Client: The target is an RNA-binding S4 domain-containing protein from Actinomyces: MATVTQQPSSTEQPSSSRTSSQPSPSCPPVPHLLRVPVQGRIRLGQFLKLADLVRDGAQARAAVQAGDVTVNAVTETRRGHHLDDGDVVVVDLPSGPVAAVVEVSAAGTPAPAGP

The starting design is a 94-residue minibinder: SLRERIRRIDRAFEEILRELMRSMRRRGLERITEEELEEFLRRLEERLGEDAREYVEALRERMQFFPYMSGRMQIRGLRKFHRRYLRALAEAAQ

Predicted structure:
């Protein structure tokens, strides 16, 4: 969400003296969100199960279709939506919200292949 | 009494939530801002005092997730938290 309001703009320059202005977009970090490692590309429905944000696939389907799931604060209604490294997924369960952060390990550790 | 405490918490919640939702609609944005959430909590503490200390503390923990929720989800989440908290409070008296 772009903030173009200039009212409270007593901006302190970044403390680092180099041009270090390539941080990820300023999603406010949520402290202590569980980071869930995944290998390669993962779809939202699979991530919900992997991260234990839902009990099973039926619950994943129901939550996503009801609009009870967000990715980076945007409601996502497609279980096939591909997730990226750093995505924050929230599920609004009857017991309350649960959340996790996608941590993609694209290099170095492929899933072991079965025969 | 516990029943009176539950009714006071419920009334305060519904009144303050209604005002929050009205404010959100005037802004044209559905999301609850961090300032609006802090004001919501402050008004609950002011209205309920000692009766809601634990309620407000528990709700503050949920605020950690609100930046990552849509406005519709935030409102539903507040209502779900509220109902579960009051139910748990009533059950603890047994």
């Amino acid at each position: 969400m772009a903030t173009v309001t200039q009212q409270p703009s007593s901006t302190e320059q970044p403390s680092s003296s180099r041009t270090s202005s390539q941080p990820s977009p300023s999603c406010p970090p949520v402290p202590h969100l569980l980071r869930v490692p995944v290998q390669g590309r993962i779809r939202l429905g699979q991530f919900l199960k992997l991260a234990d944000l839902v009990r099973d696939g039926a619950q994943a389907r129901a939550a996503v279709q009801a609009g009870d799931v967000t990715v980076n604060a945007v409601t996502e209604t497609r279980r096939g939506h591909h997730l990226d490294d750093g995505d924050v997924v929230v599920v609004d369960l009857p017991s309350g919200p649960v959340a996790a952060v996608v941590e993609v390990s694209a290099a170095g550790t492929p899933a072991p292949a079965g025969p | 009494s516990l029943r009176e405490r539950i009714r006071r918490i419920d009334r305060a919640f519904e009144e303050i939530l209604r005002e929050l939702m009205r404010s959100m609609r005037r802004r044209g944005l559905e999301r609850i801002t961090e300032e609006e959430l802090e004001e919501f909590l402050r008004r609950l503490e002011e209205r309920l005092g000692e009766d809601a200390r634990e309620y407000v503390e528990a709700l503050r923990e949920r605020m950690q997730f609100f930046p990552y929720m849509s406005g519709r989800m935030q409102i539903r989440g507040l209502r779900k938290f509220h109902r579960r908290y009051l139910r748990a409070l009533a059950e603890a008296a047994q």

How does it sit?

Consultant: Helices 3 and 4 and the loop between them lie against target strands and loops. The binder's Phe65, Tyr68 and Met73 make hydrophobic contacts, while its Arg76 and Lys80 form salt bridges with target Asp68 and Asp92, respectively. All structures and binding outcomes here are computational predictions, with nothing measured.

Client: What do R62M in helix 3 and S70M in the loop do?

Consultant: This mutant is expected to be a weaker binder, and cannot be placed reliably. Arg62 originally rests against target Pro97, and Ser70 hydrogen-bonds to target Thr75. Methionine lacks serine's hydroxyl, which may matter.

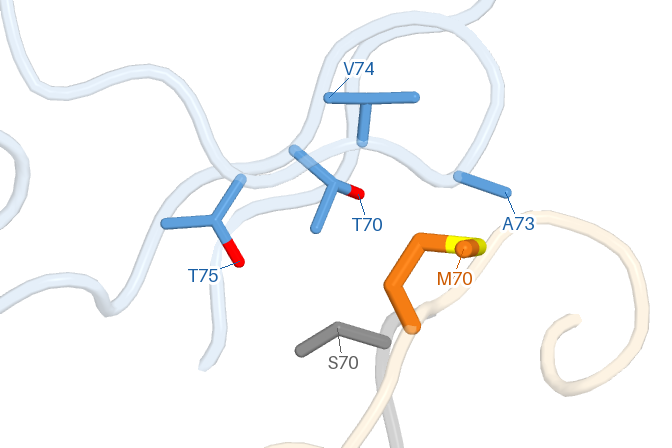
S70M overlaid on the earlier pose near Thr70 and Thr75, with the old side chain gray, the new orange and target residues blue. These views use one predicted model apiece and draw its polar contacts as dashes; the description keeps to bonds found in a majority of the models.

Client: What about R31G, in an earlier loop, with K80R in helix 4?

Consultant: Predicted binding is essentially unchanged, so the start remains the incumbent, the best design so far. Gly31 gives up contact with target Ala73, while Arg80 keeps the salt bridge to target Asp92 and adds a hydrogen bond to its backbone.

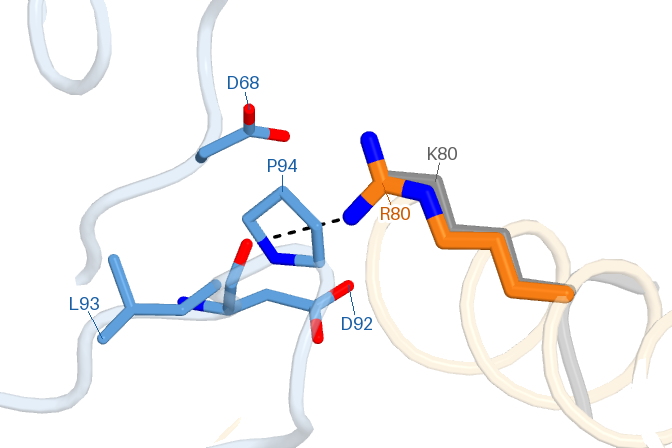
K80R beside target Asp68 and Asp92.

Client: And Y68V in the loop with M73R in helix 4?

Consultant: Expect a weaker binder, with no dependable pose. In the incumbent, Tyr68 covers target Val30 and Val88, and Met73 lies across target Asp68, Val69, Thr70 and Asp92. Valine has less reach, and arginine may be hard to bury.

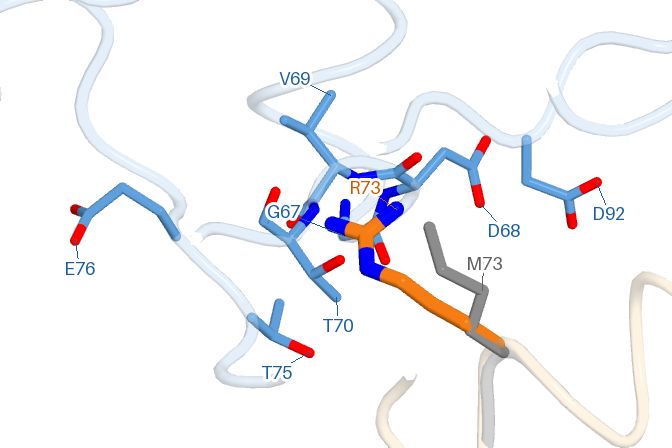
M73R overlaid on the earlier pose near target Asp68, Thr70 and Asp92.

Client: Suppose Y68F is paired with K80E?

Consultant: The prediction is a weaker binder whose placement is uncertain. Phenylalanine keeps the ring, but glutamate would put negative charge where lysine pairs with target Asp92, so repulsion is plausible.

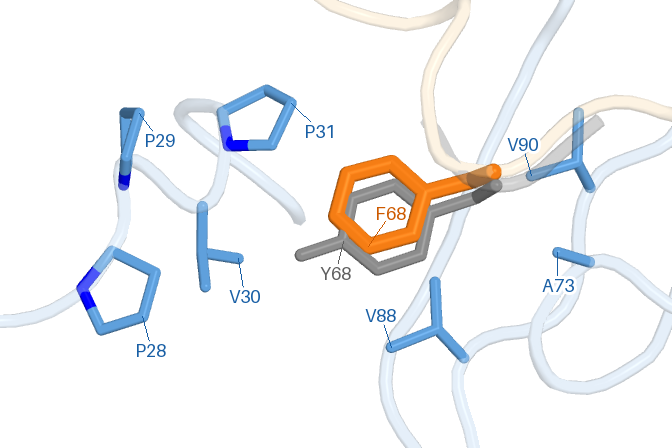
Y68F near target Val30 and Val88.

Client: How about Y68P with R84L in helix 4?

Consultant: That is also expected to be a weaker binder, without a clear pose. Proline lacks a ring of tyrosine's reach and a backbone NH, possibly disturbing the backbone hydrogen bond to target Thr70. Leucine cannot reproduce Arg84's hydrogen bond to the backbone of target Pro94.

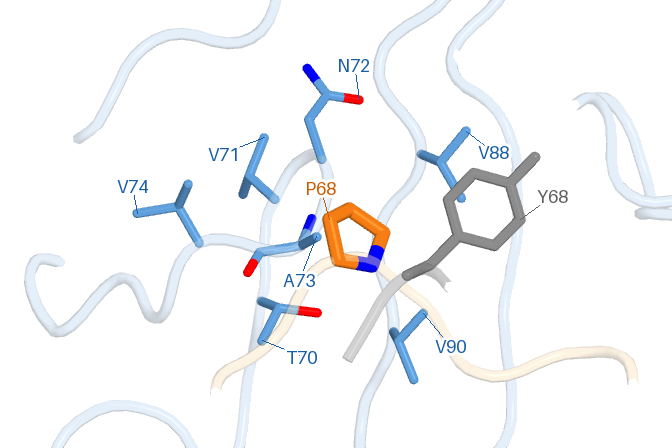
Y68P overlaid on the earlier pose near target Thr70, Val88 and Val90.

Client: What does G77S do in helix 4?

Consultant: It is expected to be a much stronger binder and becomes the incumbent. Glycine only grazes target Asp92, whereas serine hydrogen-bonds to it. Arg62 and Lys80 gain hydrogen bonds to the backbone of target Leu93 and Asp92, respectively, though Arg84 loses its own. Serine probably suits this tight polar spot and may also steady the helix.

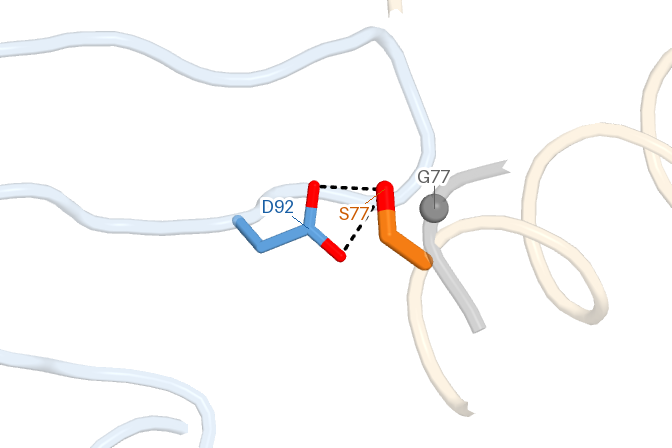
G77S beside target Asp92.

Client: From there, Y68I with S77H?

Consultant: A much weaker binder is predicted, with no trustworthy pose. Isoleucine may cover target Leu33, Val88 and Val90 less well than tyrosine's ring, and histidine may crowd target Asp92.

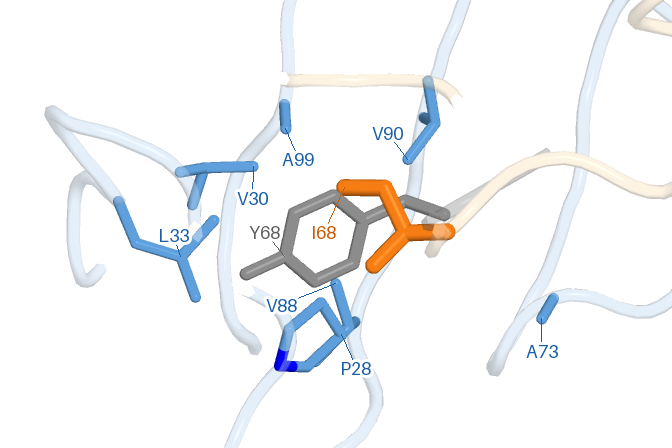
Y68I near target Leu33, Val88 and Val90.

Client: And R62M together with K80R?

Consultant: This mutant is expected to be a stronger binder and takes over as incumbent. Met62 stays against target Pro97 but gives up arginine's bonds to target Asp92 and Leu93. Arg80, like the lysine, bridges target Asp68 and Asp92. Arg84 regains its hydrogen bond, while Ser77's bond and Met69's contact with target Asp92 disappear. These trades don't clearly explain the gain, and neither mutation can be credited alone.

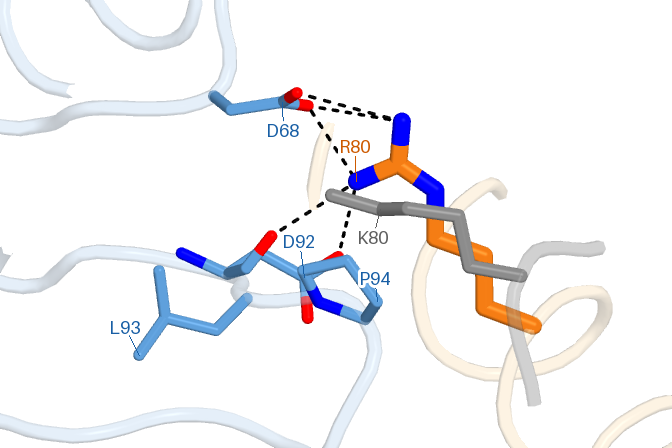
K80R beside target Asp68, Asp92 and Pro94.

Client: What happens with Y68F and R84H?

Consultant: The expectation is a much weaker binder. Phe68 keeps target Leu33 and Val88 but trades Val30 and Val90 for Pro31, and Phe65 loses target Val98. His84 still touches target Ser95 but makes no hydrogen bond to Pro94's backbone, perhaps because it is shorter than arginine.

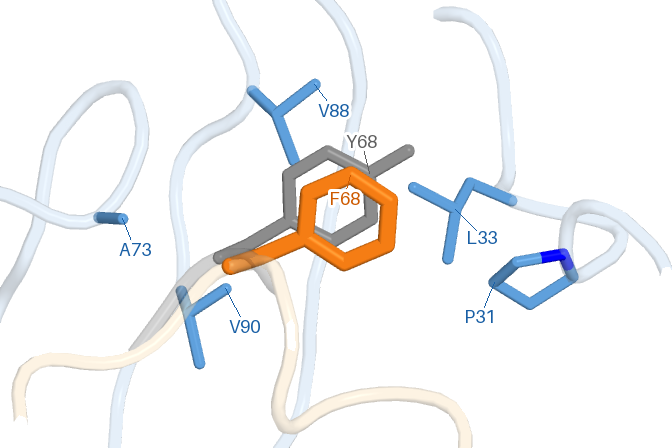
Y68F near target Pro31, Leu33 and Val88.

Client: And F65Y in helix 3 with Y68K?

Consultant: Predicted binding is much weaker, and the pose moves. Tyr65 leaves target Pro97 and Val98 for the patch Tyr68 held, while Lys68 retains only target Val30 and Leu33. Hydrogen bonds to target Thr70, Thr75 and Pro94 vanish. A charged, flexible side chain probably anchors poorly on this hydrophobic patch.

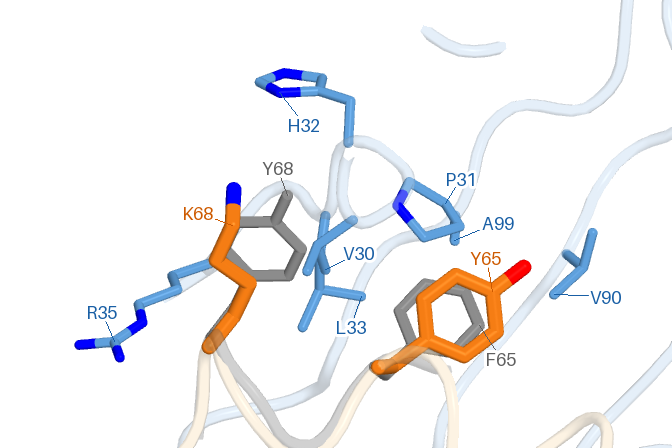
F65Y and Y68K near target Val30, Leu33, Val90 and Ala99.

Client: What about M73Q with S77L?

Consultant: It is expected to be a much weaker binder, and its position is unresolved. Glutamine makes Met73's broad contact more polar, while leucine puts hydrophobic bulk where serine sits just beside target Asp92. Either could be responsible.

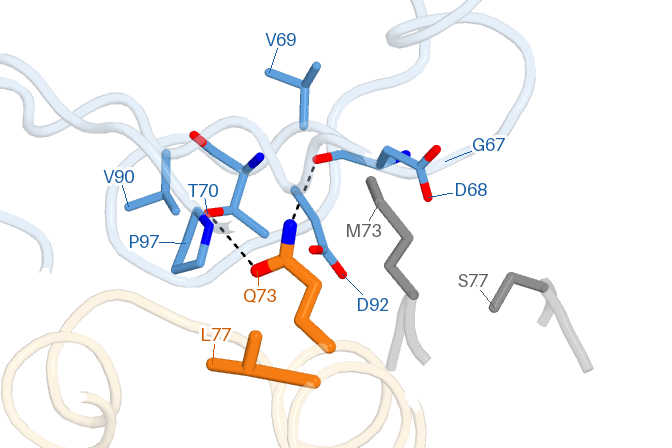
M73Q and S77L near target Asp68, Thr70 and Asp92.

Client: And M73F with S77R?

Consultant: Here too the prediction is a much weaker binder with no settled pose. Arginine could in principle pair with target Asp92, but may not fit, and rigid phenylalanine may not mold to the target as methionine does.

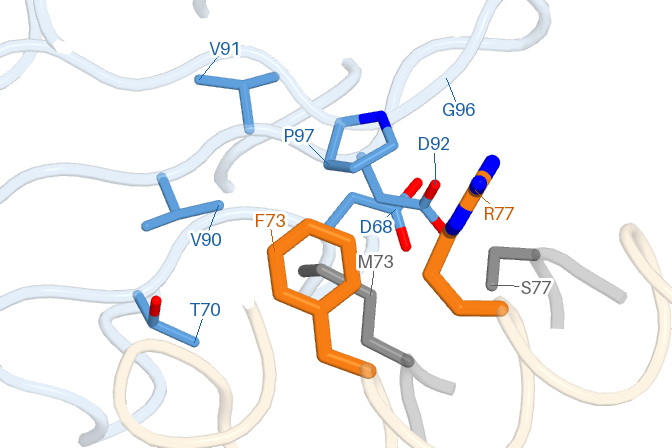
M73F and S77R near target Asp68, Thr70 and Asp92.

Client: How does M62I with R80Q fare?

Consultant: It comes out as a much weaker binder in the predictions. Ile62 preserves contact with target Pro97, but neutral Gln80 loses the salt bridges to both target aspartates and the backbone hydrogen bond. Phe65 also loses target Val98. The missing charge is the likelier cause.

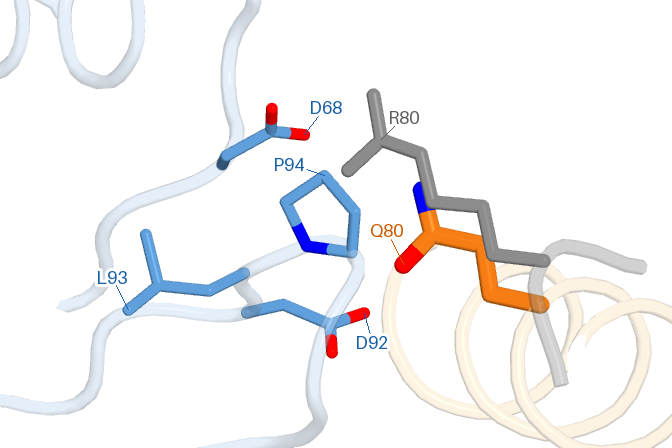
R80Q near target Asp68 and Asp92.

Client: What about R76Y alone, in helix 4?

Consultant: That mutant is expected to be a much weaker binder. Arg76 forms a salt bridge with target Asp68 and a hydrogen bond to the backbone of target Ala66. Tyrosine makes neither and merely brushes target Asp92, suggesting this position needs positive charge.

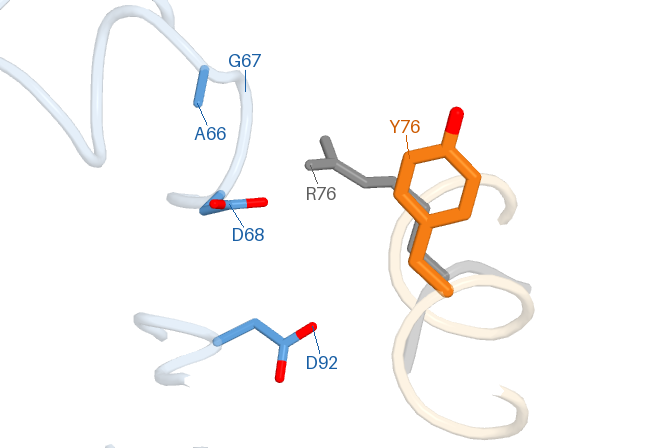
R76Y near target Ala66, Asp68 and Asp92.

Client: And Y68F with R76K?

Consultant: Expected binding is about level with the incumbent, which stays. Lys76 loses the bond to target Ala66 but keeps the salt bridge, and Phe68 retains tyrosine's contacts. Charge and ring therefore seem to be what counts, which casts suspicion on K80E and R84H in the earlier Y68F mutants.

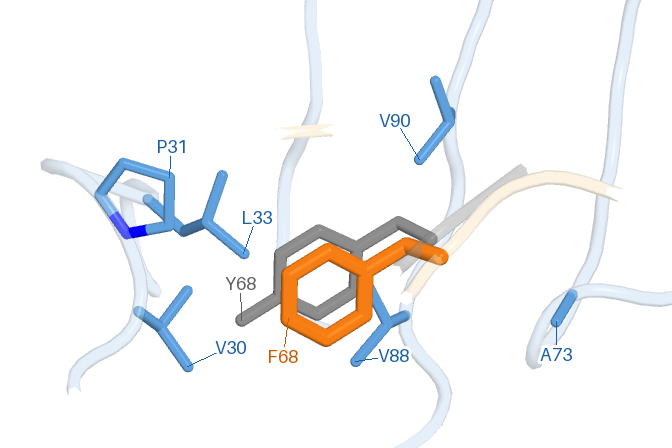
Y68F near target Val30, Leu33, Val88 and Val90.

Client: What does M69R do in the loop?

Consultant: It yields what is expected to be a much weaker binder, with no reliable placement. Met69 rests against target Pro97, and arginine probably brings charge into a spot that prefers hydrophobic contact.

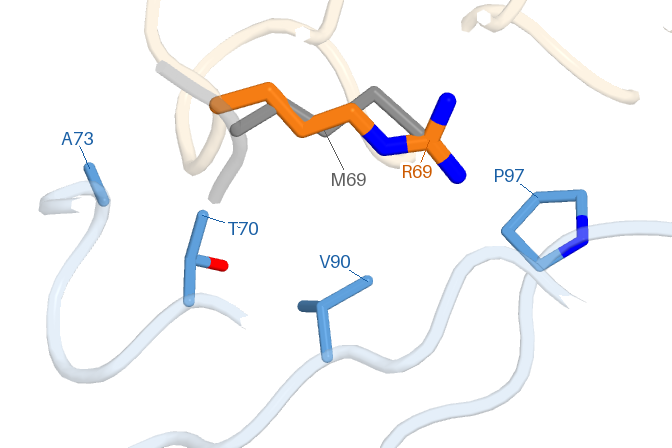
M69R overlaid on the earlier pose near target Val90 and Pro97.

Client: And E61R in helix 3 with H82N in helix 4?

Consultant: This is expected to be a stronger binder and becomes the incumbent. Neither position touches the target consistently before or after, so the contacts don't explain it.

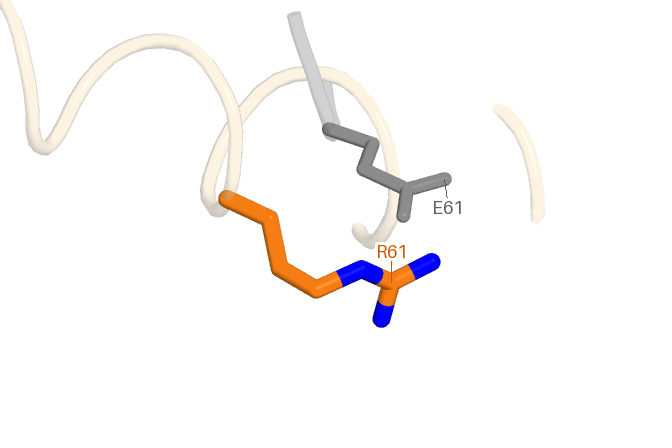
E61R, with no target residue close enough to be drawn.

Client: Which design is best overall?

Consultant: That one, carrying E61R, R62M, G77S, K80R and H82N. It has a confidently modelled interface and is expected to be a much stronger binder than the start.

Its sequence is: SLRERIRRIDRAFEEILRELMRSMRRRGLERITEEELEEFLRRLEERLGEDAREYVEALRRMMQFFPYMSGRMQIRSLRRFNRRYLRALAEAAQ

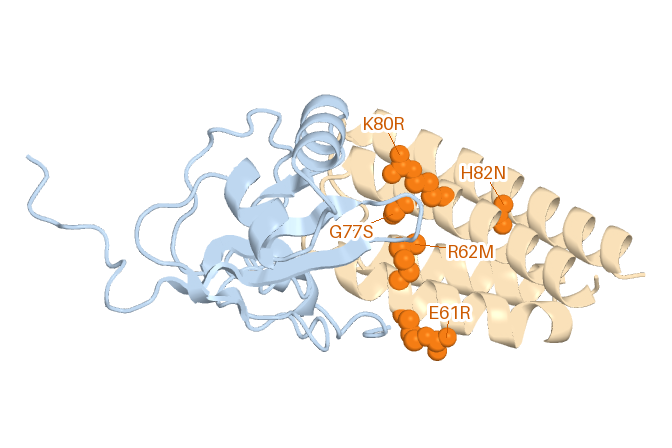
The final complex, with the target pale blue, the binder pale orange and side chains differing from the start as orange spheres.

Client: So what does this target want from a binder?

Consultant: The predictions favor hydrophobic contact alongside positive charge. Binder position 68 suits an aromatic ring over target Val30, Leu33, Val88 and Val90. Met62, Phe65 and Met69 gather around target Pro97, and flexible Met73 spans target Asp68, Val69, Thr70 and Asp92.

Positions 76 and 80 suit arginine or lysine facing the target's aspartates, with small, polar serine at 77. Ser70 and Arg84 supply hydrogen bonds to target Thr75 and the backbone of target Pro94.

The predictions argue against tyrosine at 76 and arginine at 69. Less certainly, because these mutations come in pairs, they disfavor losing the ring at 68 or the positive charge at 80, replacing Met73 or Arg84, and adding bulk at 77.